Antibody recognition of an anti-sigma factor antagonist

A phenylalanine on a loop marked this site on an anti-sigma factor antagonist from Actinomycetes. Around it lay acidic side chains and helices bearing serines and aliphatic residues. The structures and outcomes described here came from prediction, not measurement, and real binding may differ.

Target: MSPLTTTHHATATGPVLRVGGDLDYEHAPALREHVERVVLTPGQCLTVDLSDLQFCDSSGITALLAARRHTQAAGAALVLAHVPANTLRILAIVGLDQVFTIHPGSGTV

Starting antibody Fv: VH: EVQLVESGGGLVQPGGSLRLSCAASGFTFSSYFMSWVRQAPGKGLEWVSLIRASNGRTYYADSVKGRFTISRDNSKNTLYLQMNSLRAEDTAVYYCARDRSPYWPRAFDVWGQGTLVTVSS VL: DIQMTQSPSSLSASVGDRVTITCQASQDILIFLNWYQQKPGKAPKLLIYDASNLHTGVPSRFSGSGSGTDFTFTISSLQPEDIATYYCQQSFSTISTFGQGTKVEIK

Computed backbone of the complex, before any changes:
Amino acid sequence: MSPLTTTHHATATGPVLRVGGDLDYEHAPALREHVERVVLTPGQCLTVDLSDLQFCDSSGITALLAARRHTQAAGAALVLAHVPANTLRILAIVGLDQVFTIHPGSGTV
Amino acid sequence: EVQLVESGGGLVQPGGSLRLSCAASGFTFSSYFMSWVRQAPGKGLEWVSLIRASNGRTYYADSVKGRFTISRDNSKNTLYLQMNSLRAEDTAVYYCARDRSPYWPRAFDVWGQGTLVTVSS
Amino acid sequence: DIQMTQSPSSLSASVGDRVTITCQASQDILIFLNWYQQKPGKAPKLLIYDASNLHTGVPSRFSGSGSGTDFTFTISSLQPEDIATYYCQQSFSTISTFGQGTKVEIK
Repeated sequence: MSPLTTTHHATATGPVLRVGGDLDYEHAPALREHVERVVLTPGQCLTVDLSDLQFCDSSGITALLAARRHTQAAGAALVLAHVPANTLRILAIVGLDQVFTIHPGSGTV
Repeated sequence: EVQLVESGGGLVQPGGSLRLSCAASGFTFSSYFMSWVRQAPGKGLEWVSLIRASNGRTYYADSVKGRFTISRDNSKNTLYLQMNSLRAEDTAVYYCARDRSPYWPRAFDVWGQGTLVTVSS
Repeated sequence: DIQMTQSPSSLSASVGDRVTITCQASQDILIFLNWYQQKPGKAPKLLIYDASNLHTGVPSRFSGSGSGTDFTFTISSLQPEDIATYYCQQSFSTISTFGQGTKVEIK
């Protein structure tokens, strides 16, 4: 079993949520629950770091959309970072690469 | 030619066990997600189980979870389905199916001819 | 689980007729809906993937459309060799499900 891992930490521009493992039907609710616990203030940016993401299906993408709606309701923005090639391919197929703000590189090591 | 050939079907009593095999040829077996799909006589299609290509993670329909085990041997290009605690409602033709893409979306682009499993007293 | 409901469960049409089959998902599945053809005594064949893309070698008289929860499969001009049962299947979730099937016959 490849459990989903989620952790977050604060930065000067807002929280960074690191998501690893399998983001699929079984684990998508855990991501939604974690995002609800992230403290966001208007004008901040939640960065979702996907560098450790190993698998993502359509249920996972729907959970990312829910996270985006949550951050928007808080008056904040959501950015996806280090999106794996397979996940980016799926986003492009459904046209969601134009809906999400996607960081082109890592901006980190 | 891309081929999938199932074997191991037969008549078995309720509570019994059976192991199905699916021999793959004509493609790089280790690169593809693989599924079992079944069809009860006169009924529609029901997905049973999926195994991922790389790390061998497995997924099951609720109707078979805890009783069936999907596995693969990439060195033999063979997919397996171990079926335990069989019930009458498991009676079906079992198809081996290749996922269209080693990634996503999952669509079954190659199917075997199926093997019949009959669970009856 | 995501429930897939096909309509109609069966139909009869004449050669040359336009045939339409619908499939409804119990939740939003984006475009991750596939269509299969199964002739009597044979394994299913993939016709359409991701709602609207024809699989290699599939005749252009077959088409698919839709997104979200409502999907449509069309045979623009029914041919005798199209007698079969047609299934939709969602691949949105790793726990995949099929519709109950639509049997197509020639009058």

The prefixes H: and L: mark the antibody's heavy and light chains, each numbered sequentially; target residues have no prefix. Each trial was made on the best design so far, the working design, and compared with it.

Trial 1. H:R52E replaced a CDR-H2 arginine that formed a salt bridge with Asp22 and lay against Phe55, while L:L30I altered a CDR-L1 leucine without steady target contact. The pair was predicted to diminish binding and was dropped. No reliable pose emerged, plausibly because glutamate would repel Asp22.

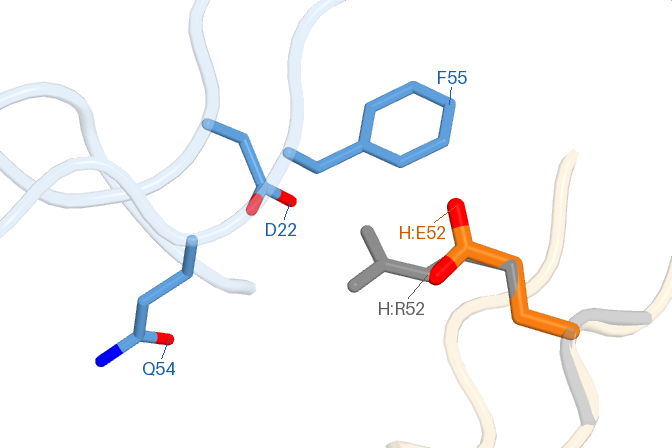
H:R52E overlaid on the earlier pose near Asp22 and Phe55, with the old side chain gray, the new one orange and target residues blue. Dashes in these pictures mark polar contacts in a single prediction; only those that persist from model to model count as bonds in the text.

Trial 2. H:R52N removed the same arginine, and H:Y59L replaced a tyrosine that grazed Asp22, Asp24 and Phe55. Together they were predicted to be damaging, so the starting design remained. The binding mode became uncertain; a short, neutral asparagine could not reproduce the salt bridge, though the leucine may also have contributed.

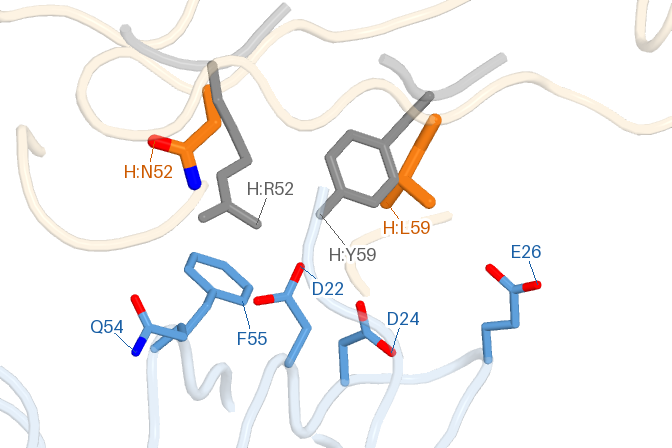
H:R52N and H:Y59L near Asp22, Asp24 and Phe55.

Trial 3. H:T58S changed a residue with no steady target contact, and H:W104S removed a CDR-H3 tryptophan resting on Asp57, Ser58, Ile61 and Ile90. The combination was predicted to boost binding and became the working design. H:Ser58 made no lasting contact and H:Ser104 touched only Ile90, but L:Ile2 now met Tyr25. Shedding bulk may have let the antibody settle differently, although neither replacement was tested alone.

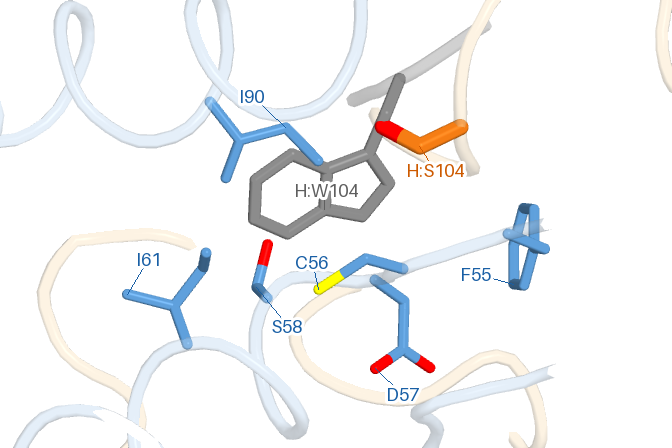
H:W104S beside Asp57, Ser58, Ile61 and Ile90.

Trial 4. H:R52S took away the partner of Asp22 and Phe55, while L:S93G removed a CDR-L3 side chain lying against Tyr25. Predicted binding diminished sharply, and both were discarded. The complex could not be modelled with confidence. The missing positive charge was a likely cause, perhaps compounded by glycine loosening the loop.

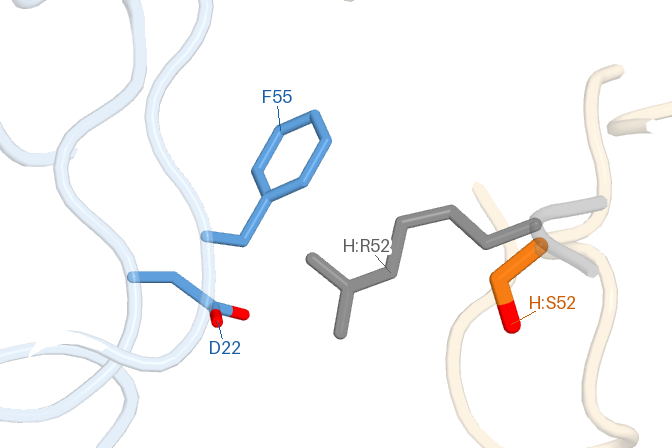
H:R52S overlaid on the earlier pose beside Asp22 and Phe55.

Trial 5. L:L30Q alone replaced a leucine that now brushed Thr62. It was predicted to be severely damaging and was not kept. No dependable pose was found. So faint a contact hardly explained the loss, though a polar amide may have been ill suited to the nearby Leu65 and Val94.

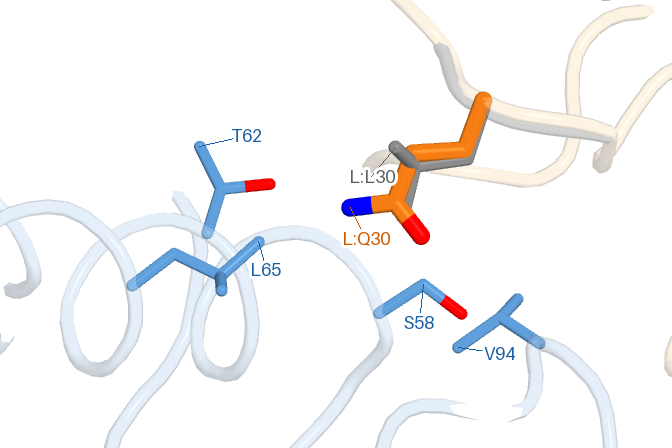
L:L30Q overlaid on the earlier pose near Thr62, Leu65 and Val94.

Trial 6. H:R57K exchanged a CDR-H2 arginine that formed salt bridges with Asp22, Asp24 and Glu26; H:A107V enlarged a CDR-H3 residue without steady target contact. The pair was predicted to diminish binding greatly and was rejected. The antibody's placement became unclear. Lysine kept the charge but probably could not span several carboxylates as arginine's broad guanidinium group did, and valine may have disturbed its own loop.

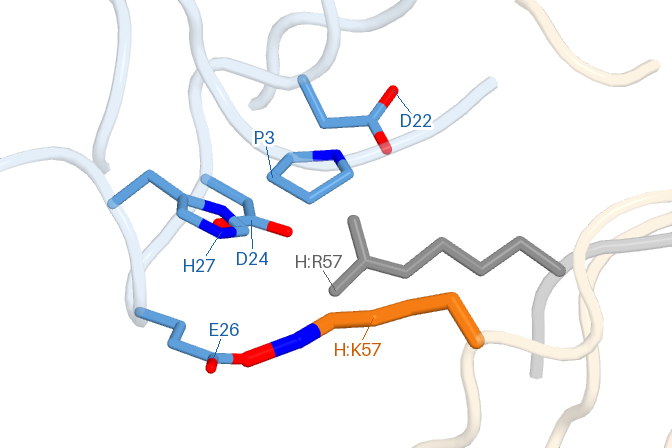
H:R57K near Asp22, Asp24 and Glu26.

Trial 7. L:T94S removed a methyl group from a CDR-L3 threonine that leaned on Phe55 and Asp57 and made a backbone hydrogen bond to Asp57. This replacement was predicted to be highly advantageous and entered the working design. Serine gave up the packing, kept the backbone bond and added another hydrogen bond to Asp57. Its less hindered hydroxyl could probably turn more readily toward the aspartate.

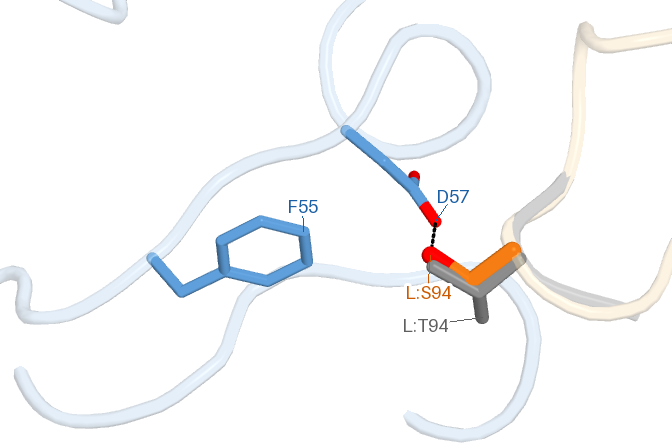
L:T94S beside Phe55 and Asp57.

Trial 8. H:Y103F removed the hydroxyl from a CDR-H3 tyrosine lying across Asn86, Arg89, Ile90 and Ile93. L:F92M replaced a CDR-L3 phenylalanine that covered Ser58, Ser59 and Thr62, its backbone hydrogen-bonded to that of Ser59. The pair was predicted to be very damaging and was set aside. H:Phe103 kept the same partners, and L:Met92 gained a hydrogen bond to Ser59 while losing its packing there; L:Gln27 also parted from Tyr25. These modest shifts did not readily explain so large a loss.

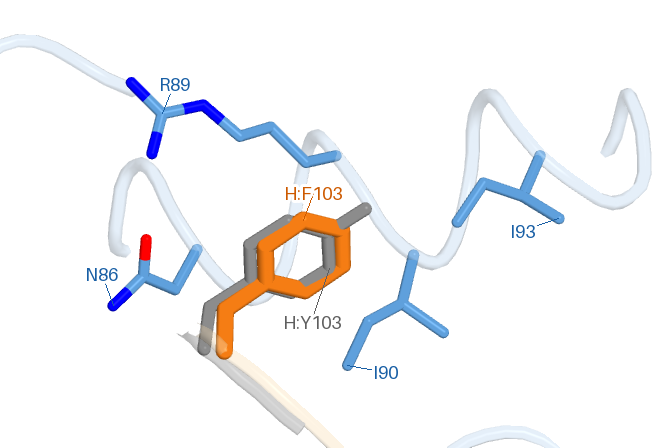
H:Y103F against Asn86, Arg89, Ile90 and Ile93.

Trial 9. L:S91I enlarged a serine that just reached Ser58, and L:F92I replaced the neighboring ring over Ser58, Ser59 and Thr62. Binding was predicted to diminish steeply, leaving the working design unchanged. No convincing pose remained. Adjacent branched side chains may have distorted the backbone that bonded to Ser59.

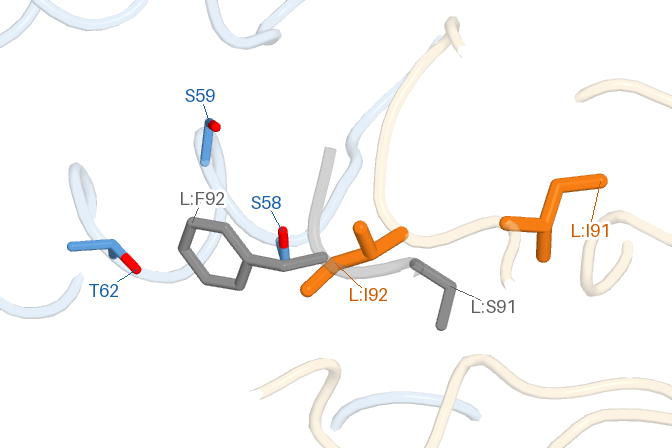
L:S91I and L:F92I near Ser58, Ser59 and Thr62.

Trial 10. H:Y103R replaced the tyrosine spanning Asn86, Arg89, Ile90 and Ile93, while H:S104T added a methyl group to the serine on Ile90. These replacements were predicted to be damaging and were abandoned. H:Arg103 packed only against Asn86 and came close to Arg89, H:Thr104 scarcely reached Ile90, and H:Arg106 left Ile93. Charge repulsion and poorer cover of the isoleucines were the likely costs.

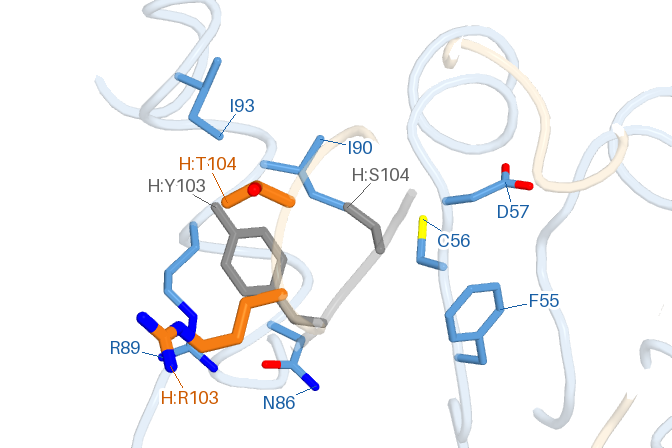
H:Y103R and H:S104T near Asn86, Arg89, Ile90 and Ile93.

Trial 11. H:P102D replaced a CDR-H3 proline lacking steady target contact, and L:F92H exchanged the ring over Ser58, Ser59 and Thr62. The pair was predicted to be advantageous, and both were carried forward. H:Asp102 formed a salt bridge with Arg89. L:His92 left Thr62 but stayed against both serines, with backbone hydrogen bonds to each and a further hydrogen bond to Ser58, while L:Leu30 reached Val94. Both new residues appeared to complement their polar surroundings.

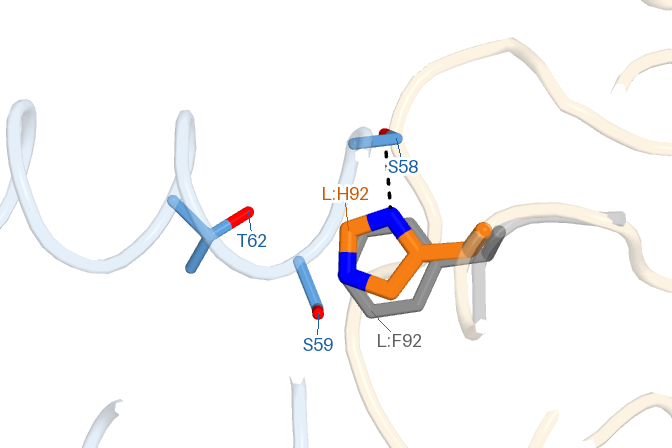
L:F92H beside Ser58, Ser59 and Thr62.

Trial 12. H:F33Y added a hydroxyl to the CDR-H1 ring resting on Phe55, and H:R52K replaced the arginine contacting Asp22 and Phe55. Though conservative, they were predicted to diminish binding drastically and were not retained. The pose became unreliable. Positive charge alone may have been insufficient without arginine's flat end, or the hydroxyl may have crowded Phe55.

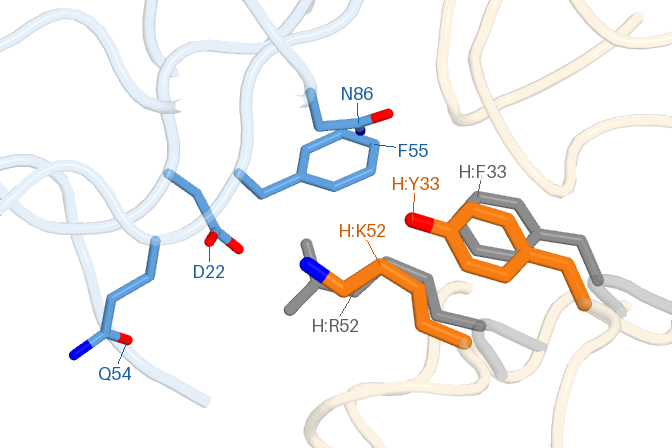
H:F33Y and H:R52K near Asp22 and Phe55.

Trial 13. L:H92D alone replaced the histidine that packed against and hydrogen-bonded to Ser58 and Ser59. The change was predicted to be strongly damaging, so histidine stayed. No trustworthy complex was obtained. Aspartate offered no ring to cover the serines and probably brought negative charge too close to Asp57.

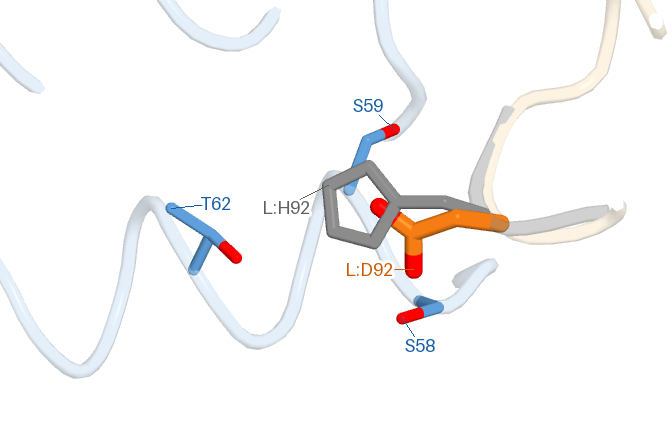
L:H92D overlaid on the earlier pose near Ser58, Ser59 and Thr62.

Trial 14. L:I29T changed a CDR-L1 isoleucine that skimmed Ser58, and L:S93Y enlarged the serine against Tyr25. The combination was predicted to diminish binding heavily and was dropped. L:Thr29 made no steady contact, L:Tyr93 touched Tyr25 and Ser59, and L:Ile95 reached Tyr25. However, L:Ile2 lost its packing on Tyr25, L:Gln27 its hydrogen bond to that residue, and H:Arg106 its contact with Ile93. The added ring may have displaced better partners.

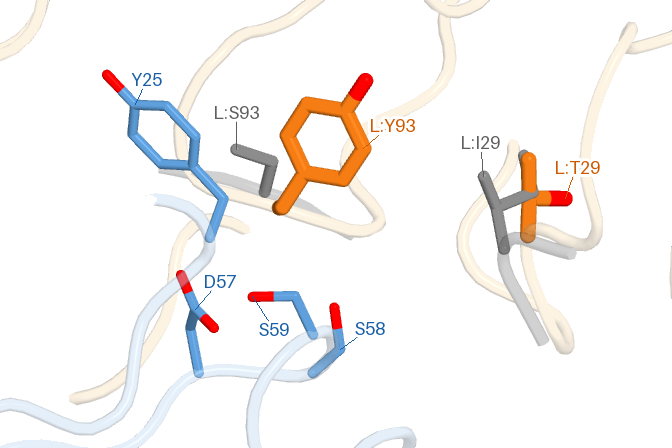
L:I29T and L:S93Y near Tyr25, Ser58 and Ser59.

Trial 15. H:S104W and L:H92F restored the original aromatics in place of the serine on Ile90 and the histidine bonded to Ser58 and Ser59. This reversal was predicted to be damaging and was not adopted. H:Trp104 covered Arg89, Ile90 and Ile93, and L:Phe92 covered Tyr25, Ser58, Ser59 and Thr62. Yet the hydrogen bonds to Ser58 vanished, L:Leu30 left Val94 and L:Phe32 left Ile93. The extra bulk apparently did not repay those losses.

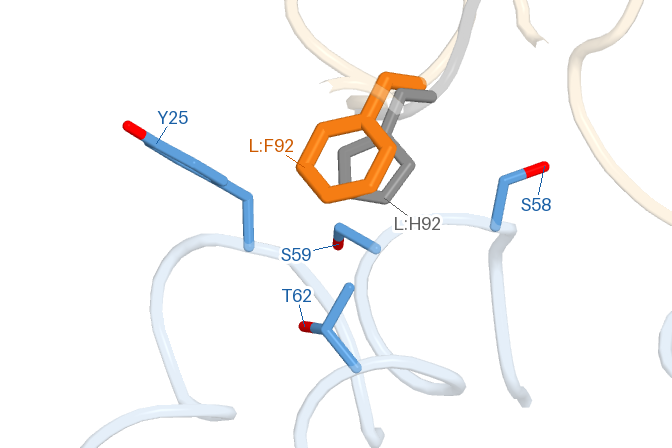
L:H92F beside Tyr25, Ser58, Ser59 and Thr62.

The best design was therefore that of trial 11, carrying H:T58S, H:P102D, H:W104S, L:F92H and L:T94S. Its interface was modelled confidently, and it was predicted to bind far better than the starting antibody.

Final design: VH: EVQLVESGGGLVQPGGSLRLSCAASGFTFSSYFMSWVRQAPGKGLEWVSLIRASNGRSYYADSVKGRFTISRDNSKNTLYLQMNSLRAEDTAVYYCARDRSDYSPRAFDVWGQGTLVTVSS VL: DIQMTQSPSSLSASVGDRVTITCQASQDILIFLNWYQQKPGKAPKLLIYDASNLHTGVPSRFSGSGSGTDFTFTISSLQPEDIATYYCQQSHSSISTFGQGTKVEIK

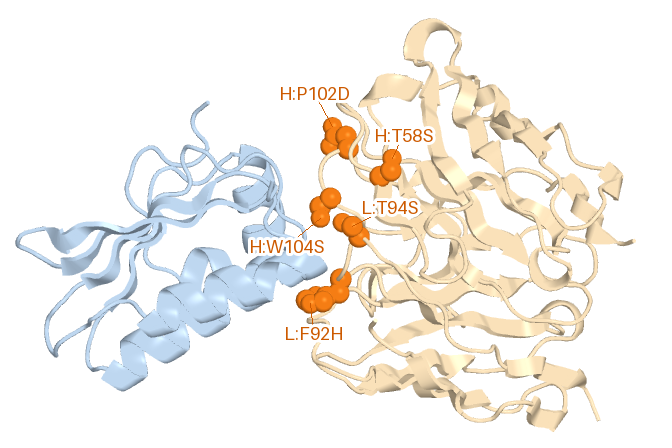
The final complex, with the target pale blue, the antibody pale orange and side chains differing from the start as orange spheres.

The predictions favored H:Arg52 and H:Arg57 against the acidic patch of Asp22, Asp24 and Glu26, with H:Phe33 on Phe55 and H:Tyr59 hydrogen-bonded to Asp24. Around Asp57, Ser58 and Ser59, they favored compact hydrogen-bonding residues, most clearly L:Ser94 and also L:His92. The helix from Asn86 to Val94 suited an acidic H:Asp102 facing Arg89, an aromatic H:Tyr103 beside a small H:Ser104, and nonpolar cover from L:Leu30, L:Ile31 and L:Phe32. Tyr25 was accommodated by L:Ile2, L:Gln27 and a small L:Ser93.

The predictions argued directly against glutamine at L:30 and aspartate at L:92. With less certainty, since the replacements came in pairs, they disfavored exchanging either CDR-H2 arginine even for lysine, placing positive charge beside Arg89, and adding bulk at L:91 or L:93.